# Nanobody design against a bacterial BMC domain protein

A binder to a β-sheet face has to cover exposed hydrophobic side chains while finding partners for the polar groups among them. On this target, a bacterial BMC domain-containing protein, the site mixed leucine, isoleucine and valine with two acidic residues. Nothing was measured in the lab: all structures and outcomes here were computed.

Target sequence: MSSEAIGLIETKGLVAQIEASDAMLKAANVTLVDQIQIGGAFITTVIQGDIGSVRAAVDAGAAAASQIGELVGAHVIARPSEGLMANFI

Starting nanobody: QVQLVESGGGLVQAGGSLRLSCAASGYTGIILSMGWYRQAPGKERELVAGINLFLGSTYYADSVKGRFTISRDNAKNTVYLQMNSLKPEDTAVYYCAAALIGGGGKTYWGQGTQVTVSS

Structure prediction before any mutation:
Amino acid sequence: MSSEAIGLIETKGLVAQIEASDAMLKAANVTLVDQIQIGGAFITTVIQGDIGSVRAAVDAGAAAASQIGELVGAHVIARPSEGLMANFI
Amino acid sequence: QVQLVESGGGLVQAGGSLRLSCAASGYTGIILSMGWYRQAPGKERELVAGINLFLGSTYYADSVKGRFTISRDNAKNTVYLQMNSLKPEDTAVYYCAAALIGGGGKTYWGQGTQVTVSS
Repeated sequence: MSSEAIGLIETKGLVAQIEASDAMLKAANVTLVDQIQIGGAFITTVIQGDIGSVRAAVDAGAAAASQIGELVGAHVIARPSEGLMANFI
Repeated sequence: QVQLVESGGGLVQAGGSLRLSCAASGYTGIILSMGWYRQAPGKERELVAGINLFLGSTYYADSVKGRFTISRDNAKNTVYLQMNSLKPEDTAVYYCAAALIGGGGKTYWGQGTQVTVSS
């Protein structure tokens, strides 16, 4: 639990984010933690799970968002800092 | 309890420059994004600039593109807004904003700093 990896996918617009999130959840056993938007049309979805699952999910989500043309970026945090997980669970 | 403290506001003549700073403290976890909004009297608060601290992506309102630059200092958990070629229309209270991973989409706001551009 506390050593789980975090995945991030940022898209322009909600449609691309729904497609990316669906692809992520179908590709691996990961949990959707949050969706974050701070101004503008850019949305970031946060997932967590074991590192292999998170990497597979992020790869699938990025591919799905790129096919729509709305992917801004993707990132994996393999070992979040101490205390990060306590704020999400 | 994210605390956002803005600084750098003030009075400046048109064509001048100011640099705003926003320091974040008092939080646990990770700040994903920070940004600047502004609100002029009688107008709605509007996005000025934003930055995703992990991906490095930046966003600007059309009205400030080419004049304003958002940047960050990772060592200090601080973001900056460099405002060049200021116009009277830029007069507003400027607010720092932040969003945290796991914050449920909530935006945290600073108290605001007044920027006044005289003609």

Numbering is sequential along each chain, not by an antibody scheme. In the starting model, CDR1 lay over the target's Ile36 and Leu84, CDR2 surrounded its Glu10, and the CDR3 backbone hydrogen-bonded to its Asp34. Each round mutated the template, meaning the best nanobody so far, and was compared with it.

## I101F

Ile101 in CDR3 packed against the target's Val46 and Phe88. With phenylalanine there, predicted binding went down. No reliable pose emerged, and the ring may have been too bulky for the space.

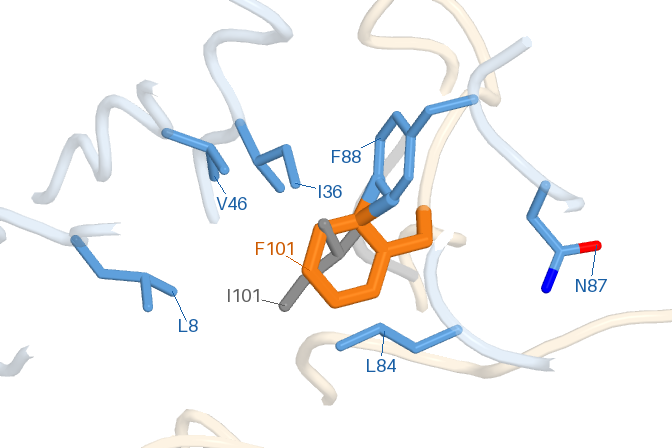
I101F near target Val46 and Phe88, with the old side chain gray, the new one orange and target residues blue. Here and below, any dashes link polar atoms that lie close in one sampled model; some don't hold up in repeat predictions, and the text doesn't count them.

## S57I

Ser57 in CDR2 hydrogen-bonded to the target's Glu10. The isoleucine variant was predicted to form a looser complex and could not be placed with confidence. Losing the hydroxyl probably deprived the carboxylate of a partner.

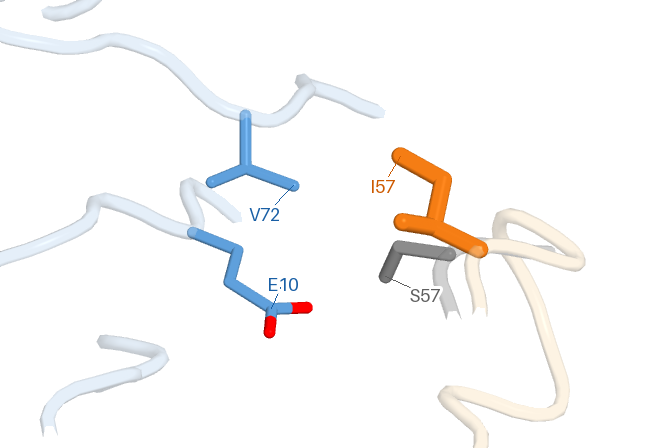
S57I beside target Glu10 and Val72.

## F54I

Phe54 in CDR2 rested on the target's Leu8 and Ile77. Isoleucine tightened the predicted hold and joined the template. It touched the target's Leu8 and His75, while the binder's Ile101 gained target Leu84. The smaller side chain may have let the nanobody settle more closely.

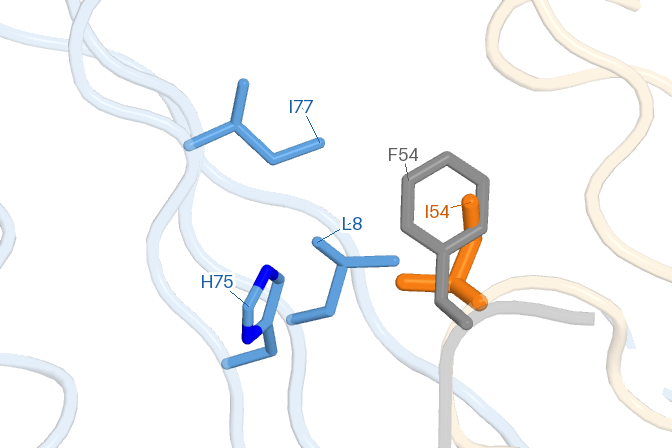
F54I with target Leu8, His75 and Ile77.

## G29F/I101L

Gly29 in CDR1 grazed the target's Leu84 and Asn87, while Ile101 packed on its Val46, Leu84 and Phe88. Predicted binding fell sharply. Without a dependable pose, added bulk in CDR1 could not be separated from altered branching in CDR3.

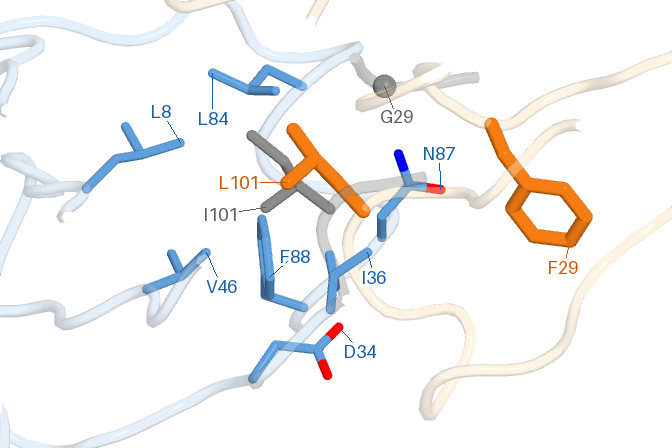
G29F/I101L near target Val46, Leu84, Asn87 and Phe88.

## S57G/G103K/G105Y

Ser57 bonded to the target's Glu10. In CDR3, the Gly103 backbone bonded to target Asp34, and Gly105 brushed target Asp34 and Gln35. The modelled complex was far looser, with no trustworthy pose. Removing the hydroxyl or crowding the glycine-rich loop could each have contributed.

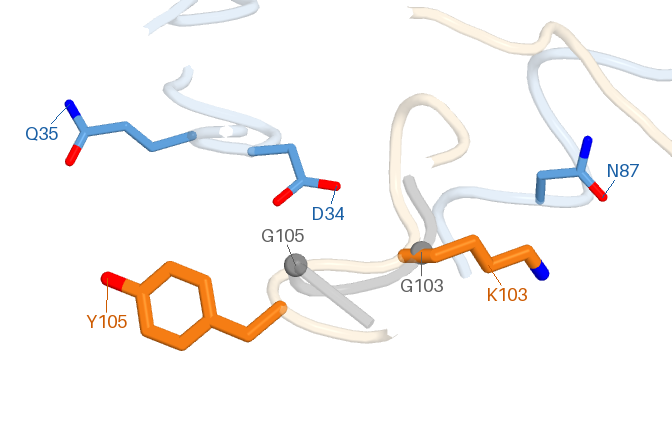
G103K and G105Y overlaid on the template's pose, near target Asp34 and Gln35.

## G29N/I54T/G104R

Gly29 skimmed the target's Leu84 and Asn87, Ile54 covered its Leu8 and His75, and the Gly104 backbone in CDR3 bonded to its Asp34. These mutations loosened the predicted hold. Thr54 and Arg104 kept the old contacts, but Asn29 made no steady one. The binder's Ile101 lost target Leu84 and Phe88, and its Thr28 lost a bond to target Asn87, suggesting poorer seating against the target's C-terminal end.

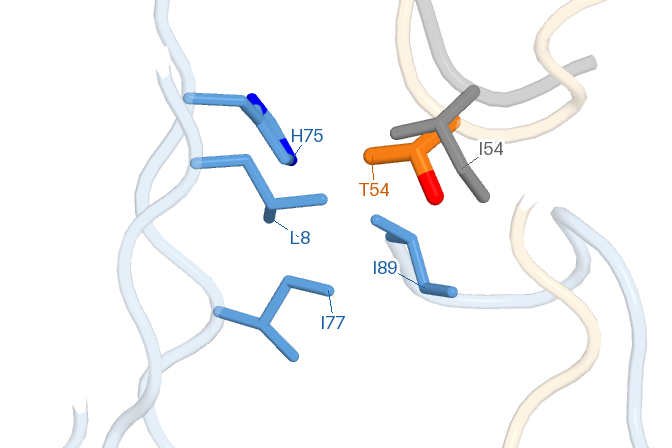
I54T with target Leu8, His75 and Ile77.

## G29H

The template's Gly29 only grazed target Leu84 and Asn87. Histidine left predicted binding about level, so the template stayed. His29 found no lasting contact and probably faced solvent. Small shifts elsewhere, including a lost bond from the binder's Asn52 to target Glu10, had no clear net effect.

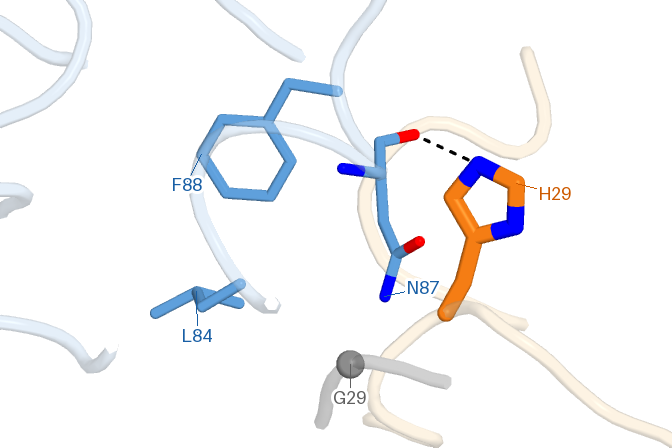
G29H near target Leu84, Asn87 and Phe88.

## I30M/I54L/S57D

Ile30 in CDR1 packed on the target's Leu84, Ile54 on its Leu8 and His75, and Ser57 bonded to its Glu10. The complex was predicted to be looser. Met30 and Leu54 kept their packing partners, and Met30 added a backbone bond to target Leu84. Asp57 touched target Val72 but put a negative charge beside Glu10, a plausible though not isolated cause.

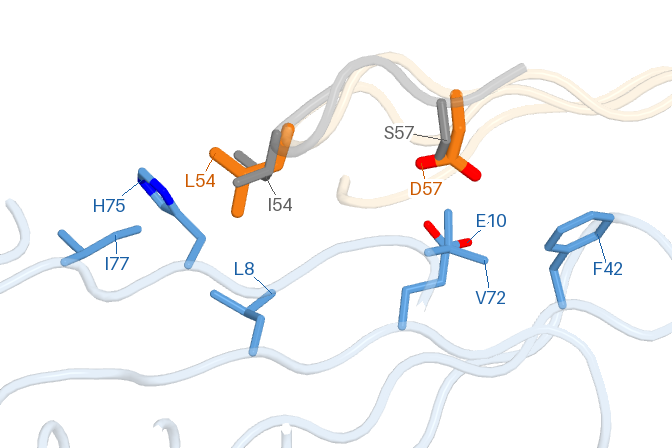
I54L and S57D with target Leu8, Glu10, Val72 and His75.

## L55R/G103K

Leu55 in CDR2 lay on the target's Glu10, Gly73 and Ala74, and the Gly103 backbone bonded to its Asp34. The predicted hold weakened greatly, and no convincing pose remained. Placing positive charges near the two acids was evidently not enough, and arginine may have sacrificed the leucine's nonpolar packing.

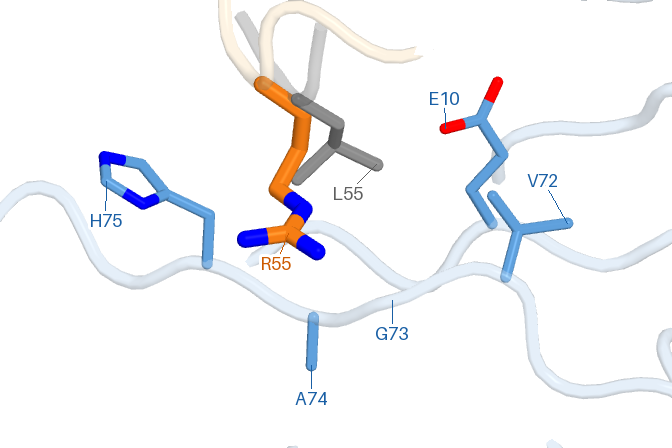
L55R near target Glu10, Gly73 and Ala74.

## L32M/G104K/G105S

Leu32 in CDR1 packed on the target's Ile36 and Thr44, Gly104 bonded to its Asp34, and Gly105 lay lightly against its Asp34 and Gln35. Predicted binding declined. Met32 additionally reached target Leu8 and Ser105 stayed marginal, but Lys104 lost the backbone bond. That loss, along with the bond from the binder's Asn52 to target Glu10, may have outweighed the extra packing.

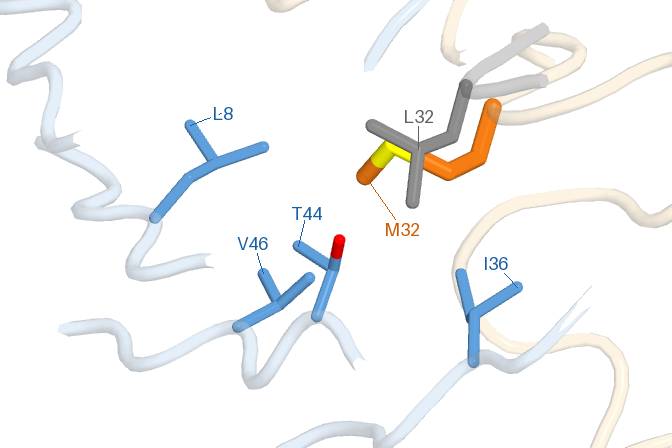
L32M with target Leu8, Ile36 and Thr44.

## Y59R/G103H

In the template, Tyr59 in CDR2 hydrogen-bonded to the target's Glu10 and packed on its Ile38 and Phe42. Gly103 bonded to target Asp34. The modelled complex was tighter, and both mutations were carried forward.

Arg59 formed a salt bridge with target Glu10, bonded to the backbone of target Ile38 and lay against its Gly39 and Phe42. His103 kept the backbone bond, and the binder's Ala99 gained target Ile36 and Ile38. Charge pairing may have helped, but neither mutation was tested alone.

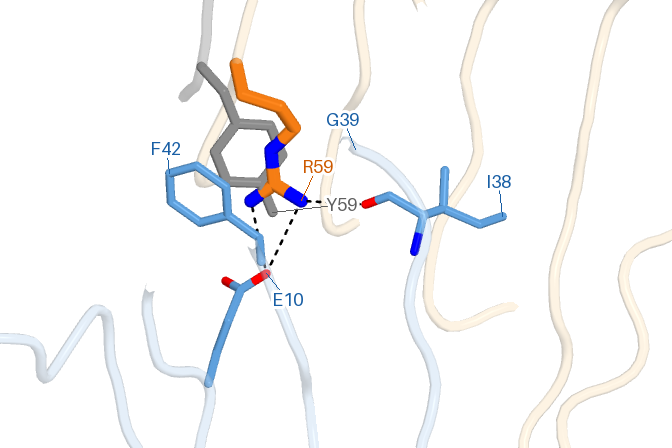
Y59R with target Glu10, Ile38, Gly39 and Phe42.

## T28S/R59Q/L100S

Thr28 in CDR1 now just brushed the target's Ala86, and Leu100 in CDR3 its Asp34 and Ile36, while Arg59 bridged to its Glu10. The predicted hold was essentially unchanged, and the template was retained. Both serines stayed peripheral. Gln59 bonded to the backbone of target Gly39 and still packed on its Phe42, suggesting that the salt bridge was replaceable.

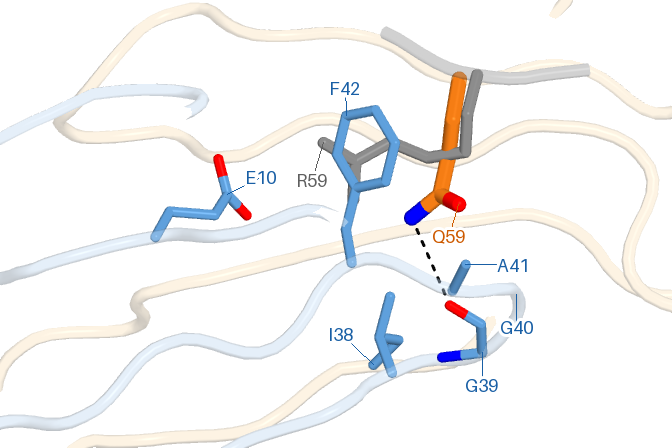
R59Q with target Glu10, Gly39 and Phe42.

## L100F/I101L

Leu100 made slight contact with the target's Asp34 and Ile36, and Ile101 now packed only on its Val46. Predicted binding dropped steeply. Phe100 remained marginal, while Leu101 reached target Val46, Leu84 and Phe88. However, the binder's His103 lost its bond to target Asp34, and its Arg59 the bond to target Ile38. Reshaping CDR3 may have cost more than the new packing returned.

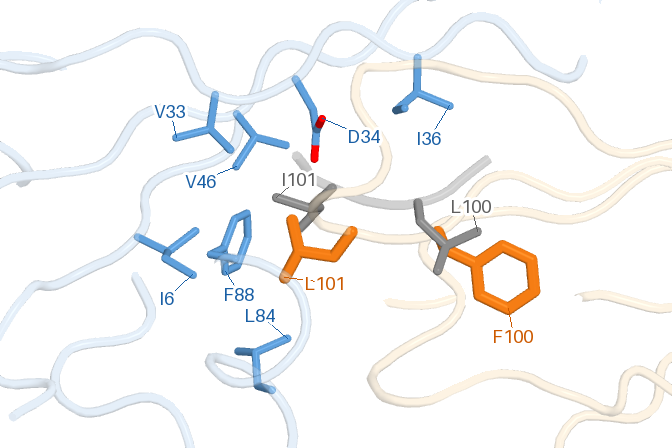
L100F/I101L with target Asp34, Ile36, Val46, Leu84 and Phe88.

## L32V/L55M/G104K

Leu32 covered the target's Ile36 and Thr44, Leu55 its Leu8, Glu10, Gly73 and Ala74, and Gly104 bonded to its Asp34. The complex was expected to be looser. Val32 traded target Thr44 for Leu8, Met55 added target Ile9 and His75, and Lys104 kept the backbone bond. These contacts did not explain the decline.

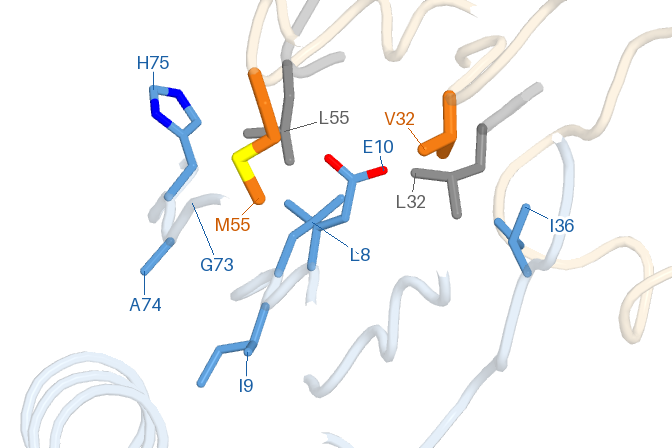
L32V and L55M with target Leu8, Glu10, Ile36 and His75.

## L55F

Leu55 sat across the target's Leu8, Glu10, Gly73 and Ala74. Phenylalanine loosened the predicted hold. The ring added target His75, but the binder's Ile54 lost target Leu8 and its Ala99 lost target Ile36. In this pose, the ring seemed to fit at the expense of other residues.

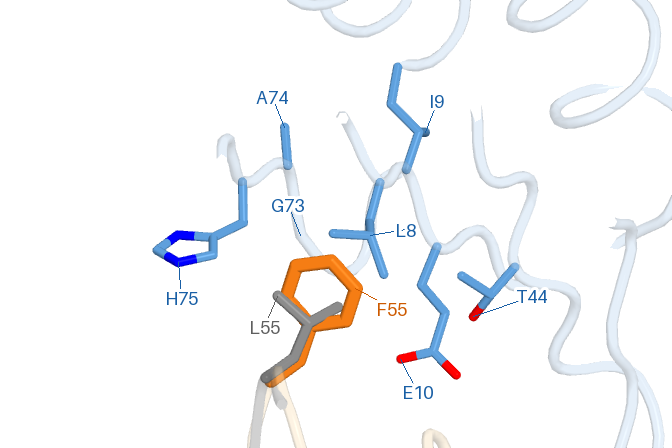
L55F with target Leu8, Glu10, Gly73, Ala74 and His75.

## G29S

Gly29 lightly touched the target's Leu84. With serine, predicted binding barely moved, and the template stood. Ser29 made a backbone bond to target Met85, which apparently counted for little at the rim.

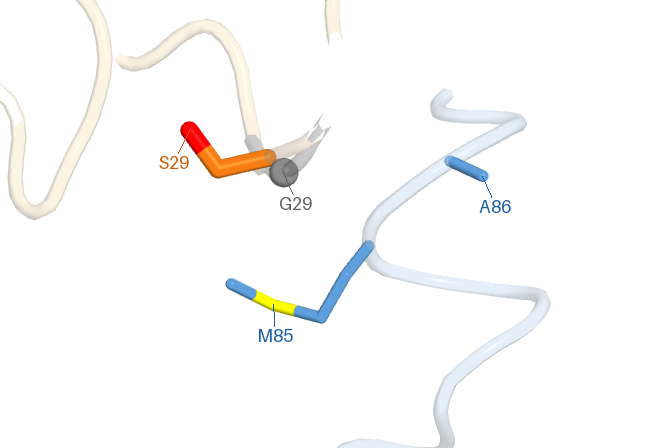
G29S beside target Met85 and Ala86.

## S33A/L55F/R59G

Ser33 in CDR1 packed on the target's Ile38, Leu55 lay on the strands around its Glu10, and Arg59 bridged to that acid. The complex was predicted to be tighter, and this variant became the template.

The pose shifted. Ala33 and Gly59 hardly touched the target, while Phe55 covered its Leu8, Glu10, Gly73, Ala74 and His75. New backbone bonds joined the binder's Gly50 to target Ile38 and its Gly104 to target Val33, and its Ser57 packed on target Phe42. Some packing was lost, including that of the binder's Ile54 on target His75. Since L55F alone had scored worse, the smaller side chains probably allowed a pose that suited the ring.

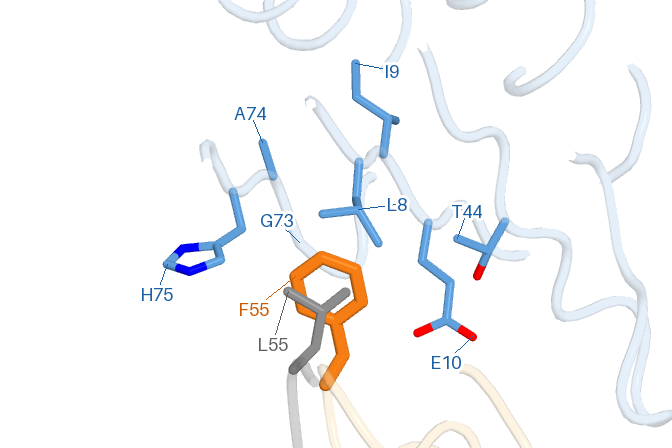
L55F, as part of S33A/L55F/R59G, with target Leu8, Glu10, Gly73, Ala74 and His75.

## F55Q/G102R

Phe55 spanned the target's Leu8, Glu10 and Gly73 to His75, and the Gly102 backbone in CDR3 bonded to its Asp34. These mutations left the predicted hold far looser, with no reliable pose. Losing the ring or crowding CDR3 could each have been responsible.

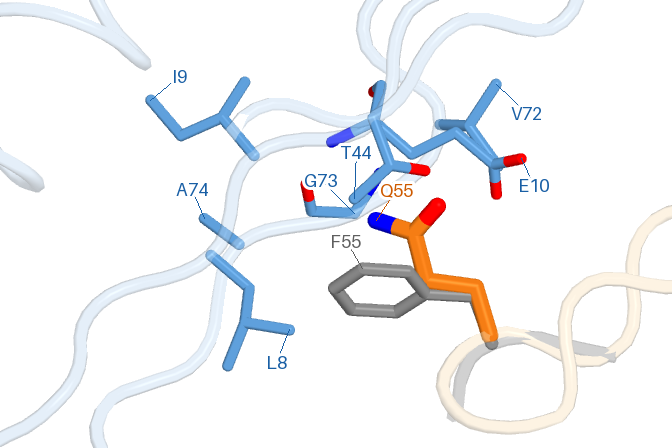
F55Q overlaid on the template's pose, near target Leu8, Glu10, Gly73 and Ala74.

## What the target wants from a binder

The best design came from the S33A/L55F/R59G round and differed from the start by S33A/F54I/L55F/Y59G/G103H. Its interface was modelled with confidence, and its predicted binding was far better than that of the starting nanobody.

Final nanobody: QVQLVESGGGLVQAGGSLRLSCAASGYTGIILAMGWYRQAPGKERELVAGINLIFGSTGYADSVKGRFTISRDNAKNTVYLQMNSLKPEDTAVYYCAAALIGHGGKTYWGQGTQVTVSS

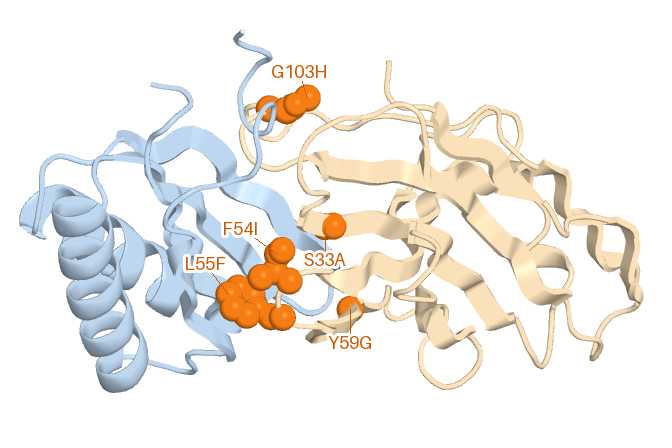
The final complex, with the target pale blue, the binder pale orange and side chains that differ from the start as orange spheres.

The predictions favored meeting the target's acids with neutral hydrogen-bond donors. The binder's Asn52 and Ser57 served target Glu10, and the backbone of binder residues 102 to 105 served target Asp34. That loop did best glycine-rich, though it accepted His103.

They also favored hydrophobic side chains at binder positions 30, 32, 55 and 101, covering target Leu84, Ile36, the Leu8 and His75 patch, and Ile6 respectively. Isoleucine beat phenylalanine at binder position 54. Phe55 paid off only alongside small residues at 33 and 59, in a pose with extra backbone bonds to the target. Binder position 29 tolerated histidine or serine without gain.

The predictions argued against replacing the binder's Ser57 or Ile101, and against polar residues at its position 55. Every variant with lysine or arginine at binder positions 102 to 104 also fared worse, although each carried other mutations as well.